# Reading a minibinder's interface with a YopX domain protein

A leucine on a loop of the target offers an oily side chain that a binder can gather its helices around. The target is the YopX protein domain-containing protein of Weissella ceti, and the binder is a helical minibinder of 88 residues. All structures here are computer models, and every effect on binding is predicted from them, not measured.

Target sequence: MTKRDIKFRLWDGRRLRPWEEISMFHMYCFDADMTKKNDVWEQYTGTDDKNGIGIYENDILRQDILGRGYYYYVVEWYRGCFFLSRVGFSSRKAMFLEYEEDYNTEFEVIGNIHENKELLEV

Starting binder: SLREMMKAFLKGELNAKEKKELEKRVRKAIRTIVWMIEVLEADSSSSESELEEDKKLLAAAKAAYNALKGGKPSAHDLVKEFYDALRN

Modelled complex:
């Protein structure tokens, strides 16, 4: 794919709203009452996990390390790129969207930082 | 799964198409192991013994891959070394 699909989801402080729920009407009639202080807009990375689930900014991913256990990451937007930030560590690893062919076959979306904070307590 | 395919290979149960698929999956495992090593190297709290074990695993995976890719008679022994290393 030579172009990344551009879509978002919205955390409104209570639930995630998928792109399909966010209408052109919301975009044209955008005002302060419809966009609350706690609204967080999250980008689709352009990559799906091994189960076909779209990977978004602030998702929590689990990586199977060849059947020997799991690593856990948060998807972050940093310096113009998406990174996988390892839970409990300071390390970051860039997502290589250009090499998507089998890039995410060992990654699985298991939650997000809003609804699954307990997953960050490794 | 990679482990199951390697086991079948070692028993002589893979056809030519399945051997090619095994080669591809070993190449993918190499990328995963490199990823694991890079993550551990970026974290100052990582165990030296854990990192050394992963480097040994990488060497075994690369040897198996090169033997599979080249159709070499050593492929059986090298895949066995990788299979054994991956189990532990």
């Amino acid at each position: 794919m030579t172009k990344r699909d551009i879509k978002f989801r919205l955390w409104d402080g209570r639930r995630l709203r998928p792109w399909e729920e966010i209408s052109m009407f919301h975009m044209y009639c955008f005002d302060a009452d419809m966009t609350k202080k706690n609204d967080v807009w999250e980008q689709y990375t352009g990559t799906d996990d091994k189960n076909g689930i779209g990977i978004y900014e602030n998702d929590i991913l689990r990586q199977d390390i060849l059947g020997r256990g799991y690593y856990y990451y948060v998807v972050e937007w940093y310096r113009g790129c998406f990174f996988l930030s390892r839970v409990g560590f300071s390390s970051r690893k860039a997502m290589f969207l250009e090499y998507e062919e089998d890039y995410n076959t060992e990654f699985e979306v298991i939650g997000n930082i809003h609804e699954n904070k307990e997953l960050l307590e490794v | 799964s990679l482990r199951e395919m390697m086991k079948a290979f070692l028993k002589g149960e893979l056809n030519a198409k399945e051997k090619k698929e095994l080669e591809k999956r070993v190449r993918k495992a190499i990328r995963t192991i490199v990823w694991m090593i890079e993550v551990l190297e970026a974290d100052s709290s990582s165990s030296e013994s854990e990192l050394e074990e992963d480097k040994k695993l990488l060497a075994a995976a690369k040897a198996a891959y090169n033997a599979l890719k080249g159709g070499k008679p050593s492929a059986h022994d090298l895949v066995k070394e990788f299979y054994d290393a991956l189990r532990n």

That leucine is the target's Leu66. Binder helix 2 runs past it and across the target's Ile65, Tyr71 and Tyr73, while helices 3 and 4 approach the target's Arg68. Each variant is compared with the reference, meaning the best design so far. Replacements always refer to the binder.

## The tyrosine face and its rim

Glu53Ala removes an acid on helix 3 that only grazes the target's Arg68. Computed binding holds steady, and the starting design remains the reference. The alanine makes no lasting contact, so the nearby opposite charges were probably contributing little.

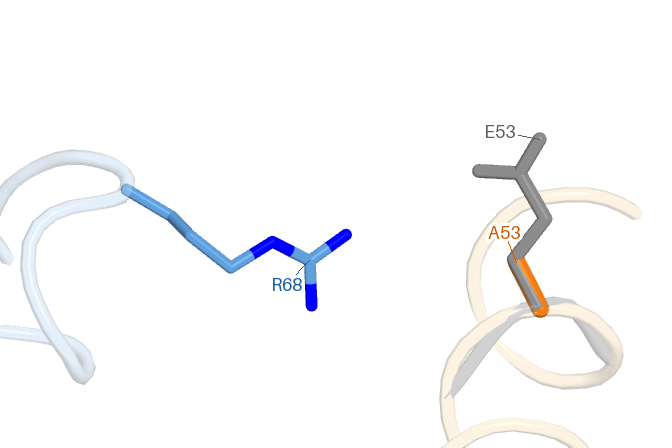
Glu53Ala beside the target's Arg68, with the old side chain gray, the new one orange and target residues blue. Throughout, dashed lines are the polar contacts of just the one model drawn; a bond that most other predictions lack is treated as absent in the text.

Val39Leu lengthens a helix 2 side chain that just brushes the target's Tyr73, Arg86 and Ser91. The variant outperforms in silico and becomes the reference. Leu39 settles against the target's Tyr71, Tyr73, Ser91, Arg92 and Lys93. One extra carbon seems to turn a near miss into real packing, and both aromatic rings and the stems of long basic side chains make good partners for leucine.

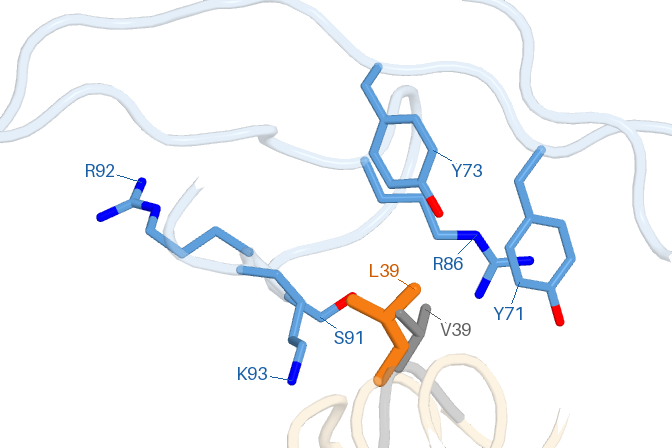
Val39Leu among the target's Tyr71, Tyr73, Arg86, Ser91, Arg92 and Lys93.

Glu50Asp shortens a helix 3 acid at the fringe of the target's Tyr71. Computed binding is essentially unchanged, and the reference stays. Aspartate has no consistent partner on the target, but there was apparently little to lose.

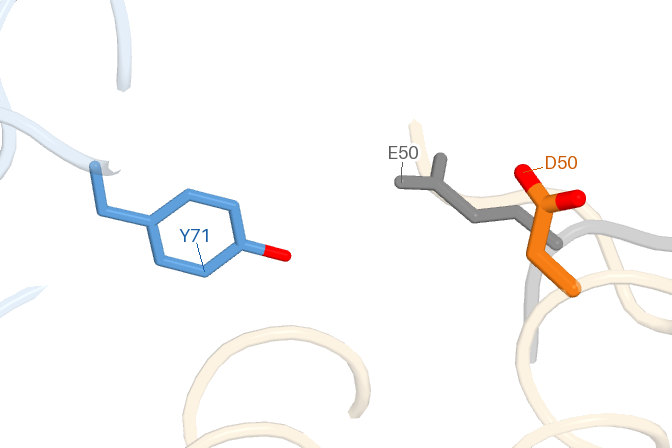
Glu50Asp near the target's Tyr71.

## Leucines facing Leu66, Arg68 and Tyr71

Leu86Ala trims the helix 4 residue that rests against the target's Leu66 and Arg68. Computed binding goes down sharply. The binder can no longer be placed with confidence, so new contacts cannot be read. Alanine plausibly leaves too little hydrocarbon to cover this patch.

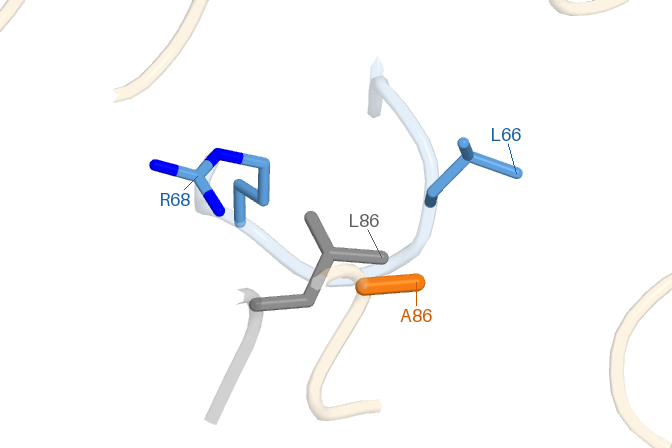
Leu86Ala with the target's Leu66 and Arg68.

Leu57Ala makes the same cut on helix 3, where the leucine has only a glancing contact with the target's Arg68. This variant underperforms badly in silico and yields no reliable binding pose. So faint a contact does not explain the loss. The leucine may instead support the binder's own helical bundle.

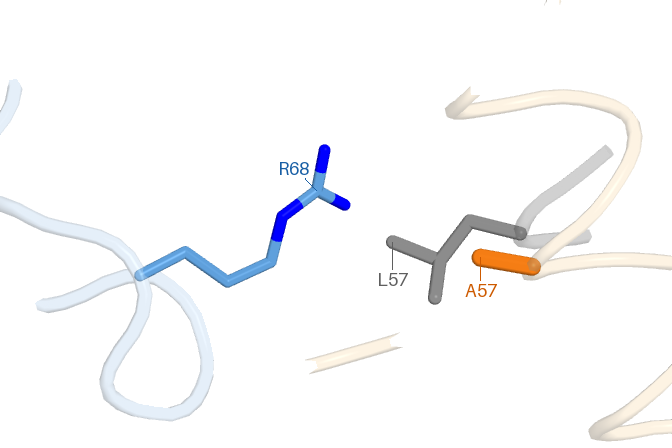
Leu57Ala near the target's Arg68.

Leu40Phe puts an aromatic ring on helix 2, where leucine skims the target's Tyr71 and Arg86. The result is a steep fall in computed binding, with the binder's placement left uncertain. A rigid ring might crowd the interface or the neighboring helix, though no dependable structure confirms either.

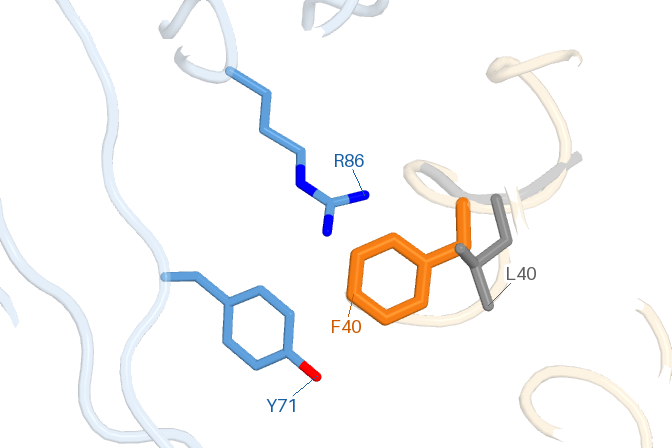
Leu40Phe beside the target's Tyr71 and Arg86.

Leu86Gln offers the target's Leu66 and Arg68 an amide in place of the leucine that lies against them. It underperforms by a wide margin in silico, again without a trustworthy pose. Glutamine is roughly as large as leucine, which suggests that nonpolar character and shape matter here as well as size.

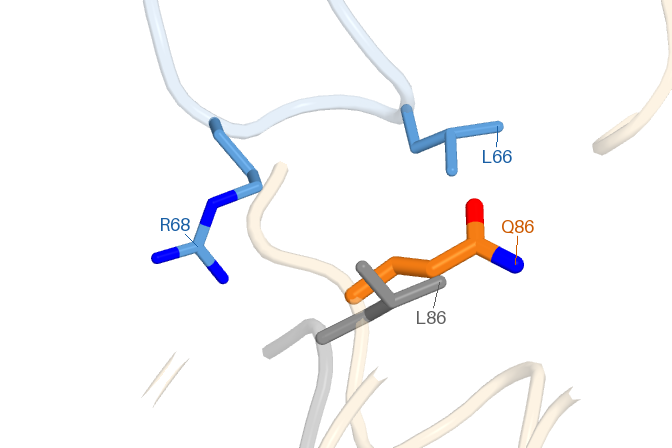
Leu86Gln with the target's Leu66 and Arg68.

## Loop contacts and the middle of helix 2

Asp43Glu extends an acid in the loop after helix 2, where aspartate leans on the target's Phe89. Computed binding goes up, and this replacement joins Leu39 in the reference. Glu43 keeps that contact, packs against the target's Arg86 and Ser91, and forms a salt bridge to the arginine and a hydrogen bond to the serine. The added methylene probably brings the same charge within reach of its partners.

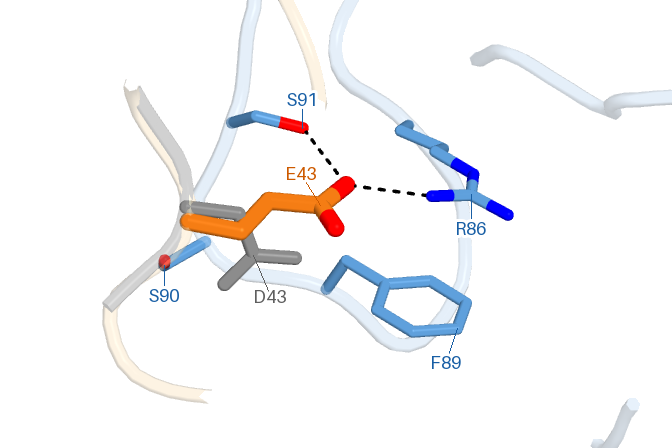
Asp43Glu with the target's Arg86, Phe89, Ser90 and Ser91.

Asn88Asp adds a negative side chain at the binder's C terminus, which lightly touches the target's Arg68. The variant ties with the reference in silico and is not kept. The contact stays marginal, perhaps because a mobile chain end holds an ion pair poorly.

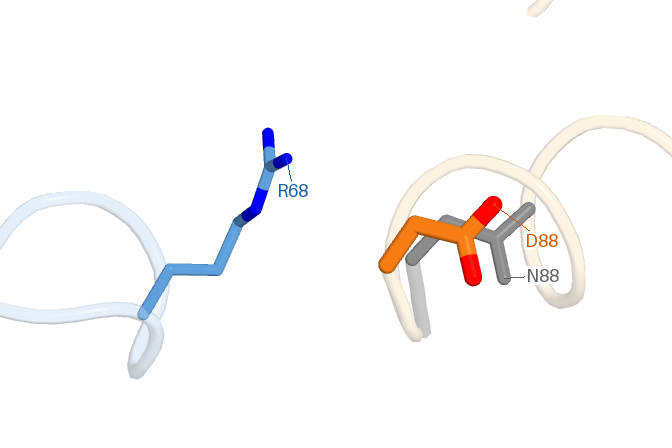
Asn88Asp near the target's Arg68.

Met36Val shortens a helix 2 residue lying against the target's Ile65 and Tyr71. It outperforms the reference in silico and is carried forward with Leu39 and Glu43. Valine touches the same residues, so the contacts alone do not explain the gain. A compact side chain may fit more neatly, with less flexibility to give up on binding.

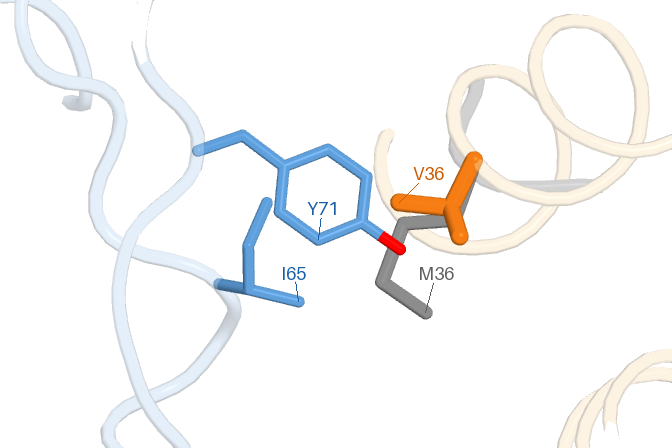
Met36Val against the target's Ile65 and Tyr71.

Ala29Ile enlarges a small helix 2 residue that sits directly on the target's Leu66. Down goes computed binding, and by a lot. Ile29 still meets Leu66, but other contacts shift. Binder Arg31 trades its salt bridge with the target's Asp102 for packing against Tyr103, binder Thr32 stops packing against the target's Glu106, and binder Trp35 loses a hydrogen bond to the target's Gln63. The extra bulk likely wedges the helix out of position.

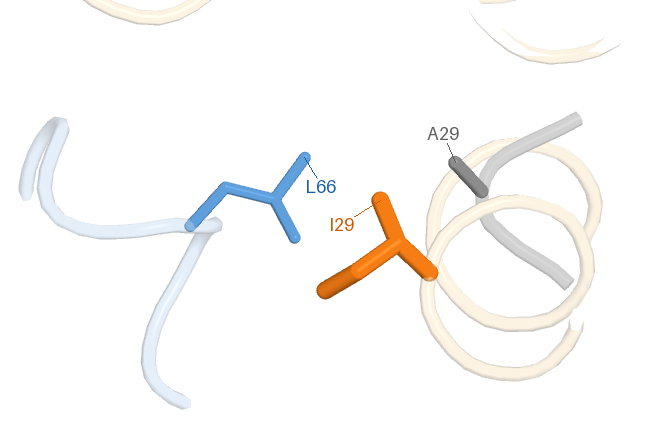
Ala29Ile against the target's Leu66.

## The back of helix 3

Asn66Gln lengthens a helix 3 amide that has no regular contact with the target. Computed binding stays level, and the reference stands. Glutamine finds no partner either, as expected for a position away from the interface.

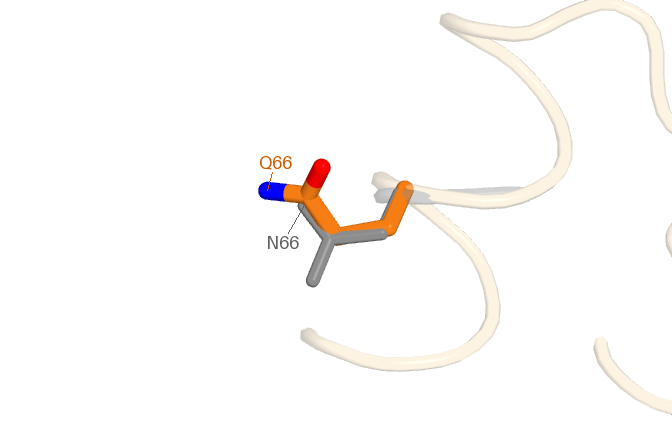
Asn66Gln, with no target residue near enough to draw.

## The Arg86 and Leu66 sides of the site

Glu43Ala strips away the side chain that pairs with the target's Arg86, hydrogen-bonds to Ser91 and lies against Phe89. The variant underperforms in silico. Alanine retains only a faint touch on Ser91. Since charge, hydrogen bonding and packing vanish together, this variant cannot say which matters most.

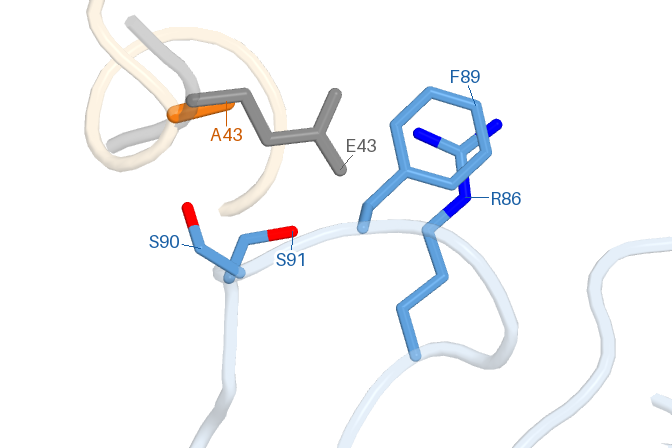
Glu43Ala with the target's Arg86, Phe89, Ser90 and Ser91.

Thr32Ile replaces a helix 2 residue that contacts the target's Leu66 and Glu106 and hydrogen-bonds to the latter. Computed binding hardly moves, so threonine stays. Isoleucine gives up the hydrogen bond but adds packing against the target's Ile65, while binder Arg31 gains a salt bridge to Glu106. The gains and the loss may roughly cancel.

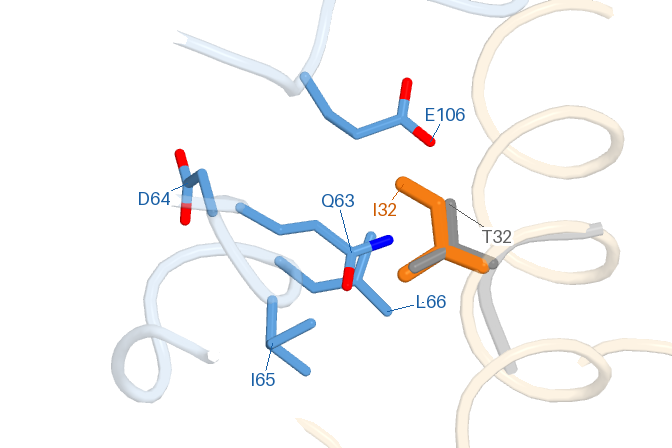
Thr32Ile among the target's Gln63, Asp64, Ile65, Leu66 and Glu106.

Leu86Ser introduces a small polar residue where leucine contacts the target's Leu66 and Arg68 and makes a backbone hydrogen bond to the arginine. Computed binding goes down heavily. Serine keeps only the Leu66 contact, and binder Ala29, Thr32 and Ile33 all lose theirs with that residue. Elsewhere, binder Glu50 and Glu53 form salt bridges to the target's Arg86 and Arg68 respectively, and binder Glu38 packs against the target's Lys93, without making up the loss. Together with the alanine and glutamine variants, this suggests that a large nonpolar side chain here keeps the binder seated around Leu66.

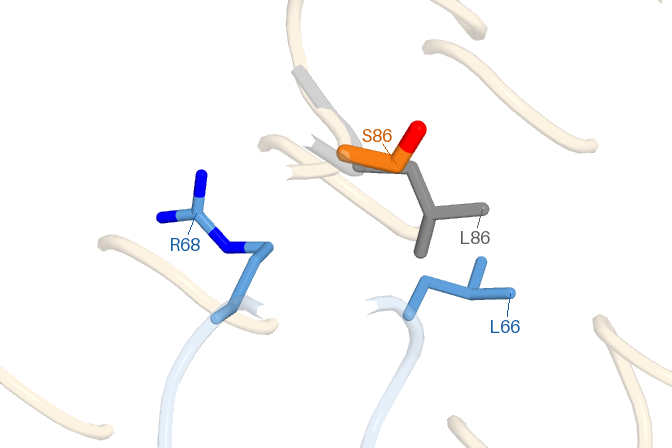
Leu86Ser with the target's Leu66 and Arg68, the old binder overlaid on the new pose.

Glu43Gln keeps the length but removes the charge of the residue that meets the target's Arg86, Phe89 and Ser91. In silico, it underperforms the reference. Glutamine still hydrogen-bonds to Arg86 and Ser91 and packs against Phe89 and Ser91, and binder Glu38 gains packing against the target's Lys93, but the salt bridge to Arg86 is gone. Read alongside aspartate and alanine, this implies that the position needs both reach and negative charge.

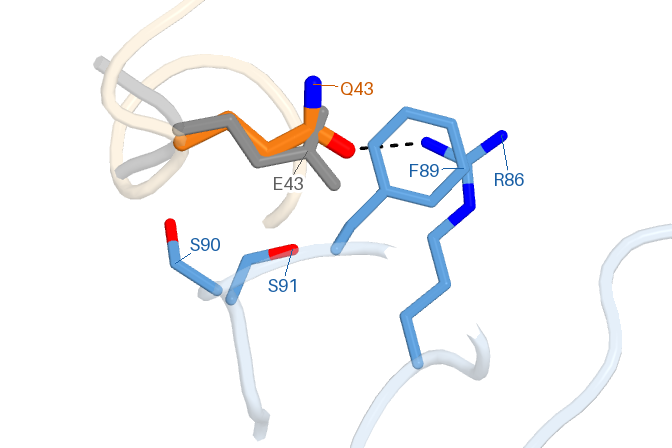
Glu43Gln with the target's Arg86, Phe89, Ser90 and Ser91.

Ala42Ser adds a hydroxyl to a helix 2 residue at the edge of the target's Ser90 and Ser91. Computed binding is about the same, and alanine is retained. Serine stays just as peripheral, and its hydroxyl probably faces water.

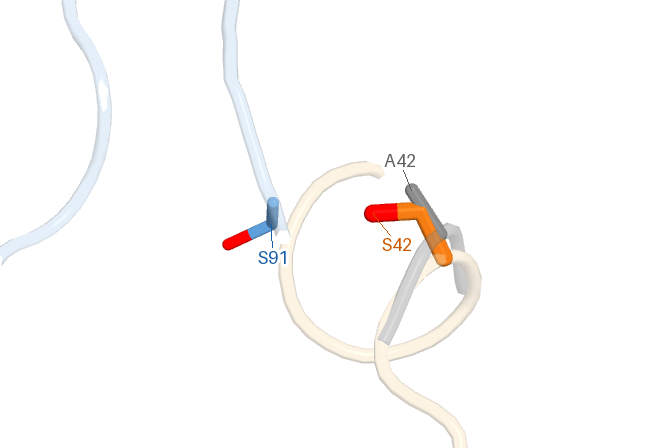
Ala42Ser near the target's Ser91.

## What this surface asks of a binder

The best design carries Met36Val + Val39Leu + Asp43Glu. It far outperforms the starting binder in silico, and its interface is modelled with confidence.

Final binder: SLREMMKAFLKGELNAKEKKELEKRVRKAIRTIVWVIELLEAESSSSESELEEDKKLLAAAKAAYNALKGGKPSAHDLVKEFYDALRN

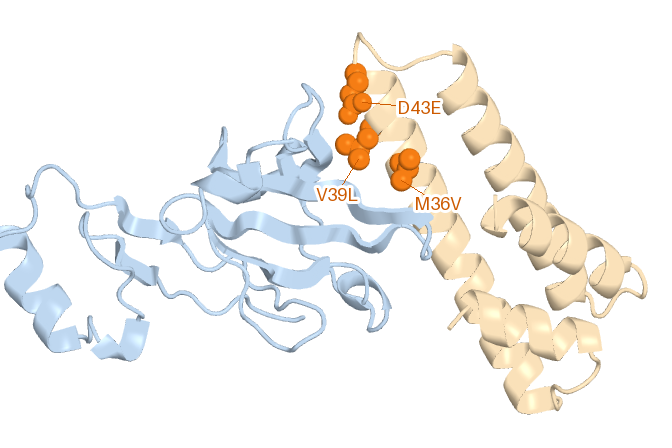
The final complex, with the target pale blue, the binder pale orange and the changed side chains as orange spheres.

The predictions favor closely fitted nonpolar contacts around the target's Leu66, Ile65 and tyrosines. On the binder, that means leucine at 86, a small residue at 29, compact valine at 36 and leucine at 39. They also favor glutamate at 43, long enough and suitably charged to pair with the target's Arg86. Binder Trp35 lies against the target's Leu84, Lys93 and Phe107 and hydrogen-bonds to Gln63 and Tyr73, but it is never replaced, so its importance is untested.

Binder positions 32, 42, 50, 53, 66 and 88 tolerate the replacements tried, with no predicted gain. The predictions argue against a small or polar residue at 86, branched bulk at 29 and a neutral residue at 43. They also warn against phenylalanine at 40 and alanine at 57, even though the leucines there scarcely reach the target.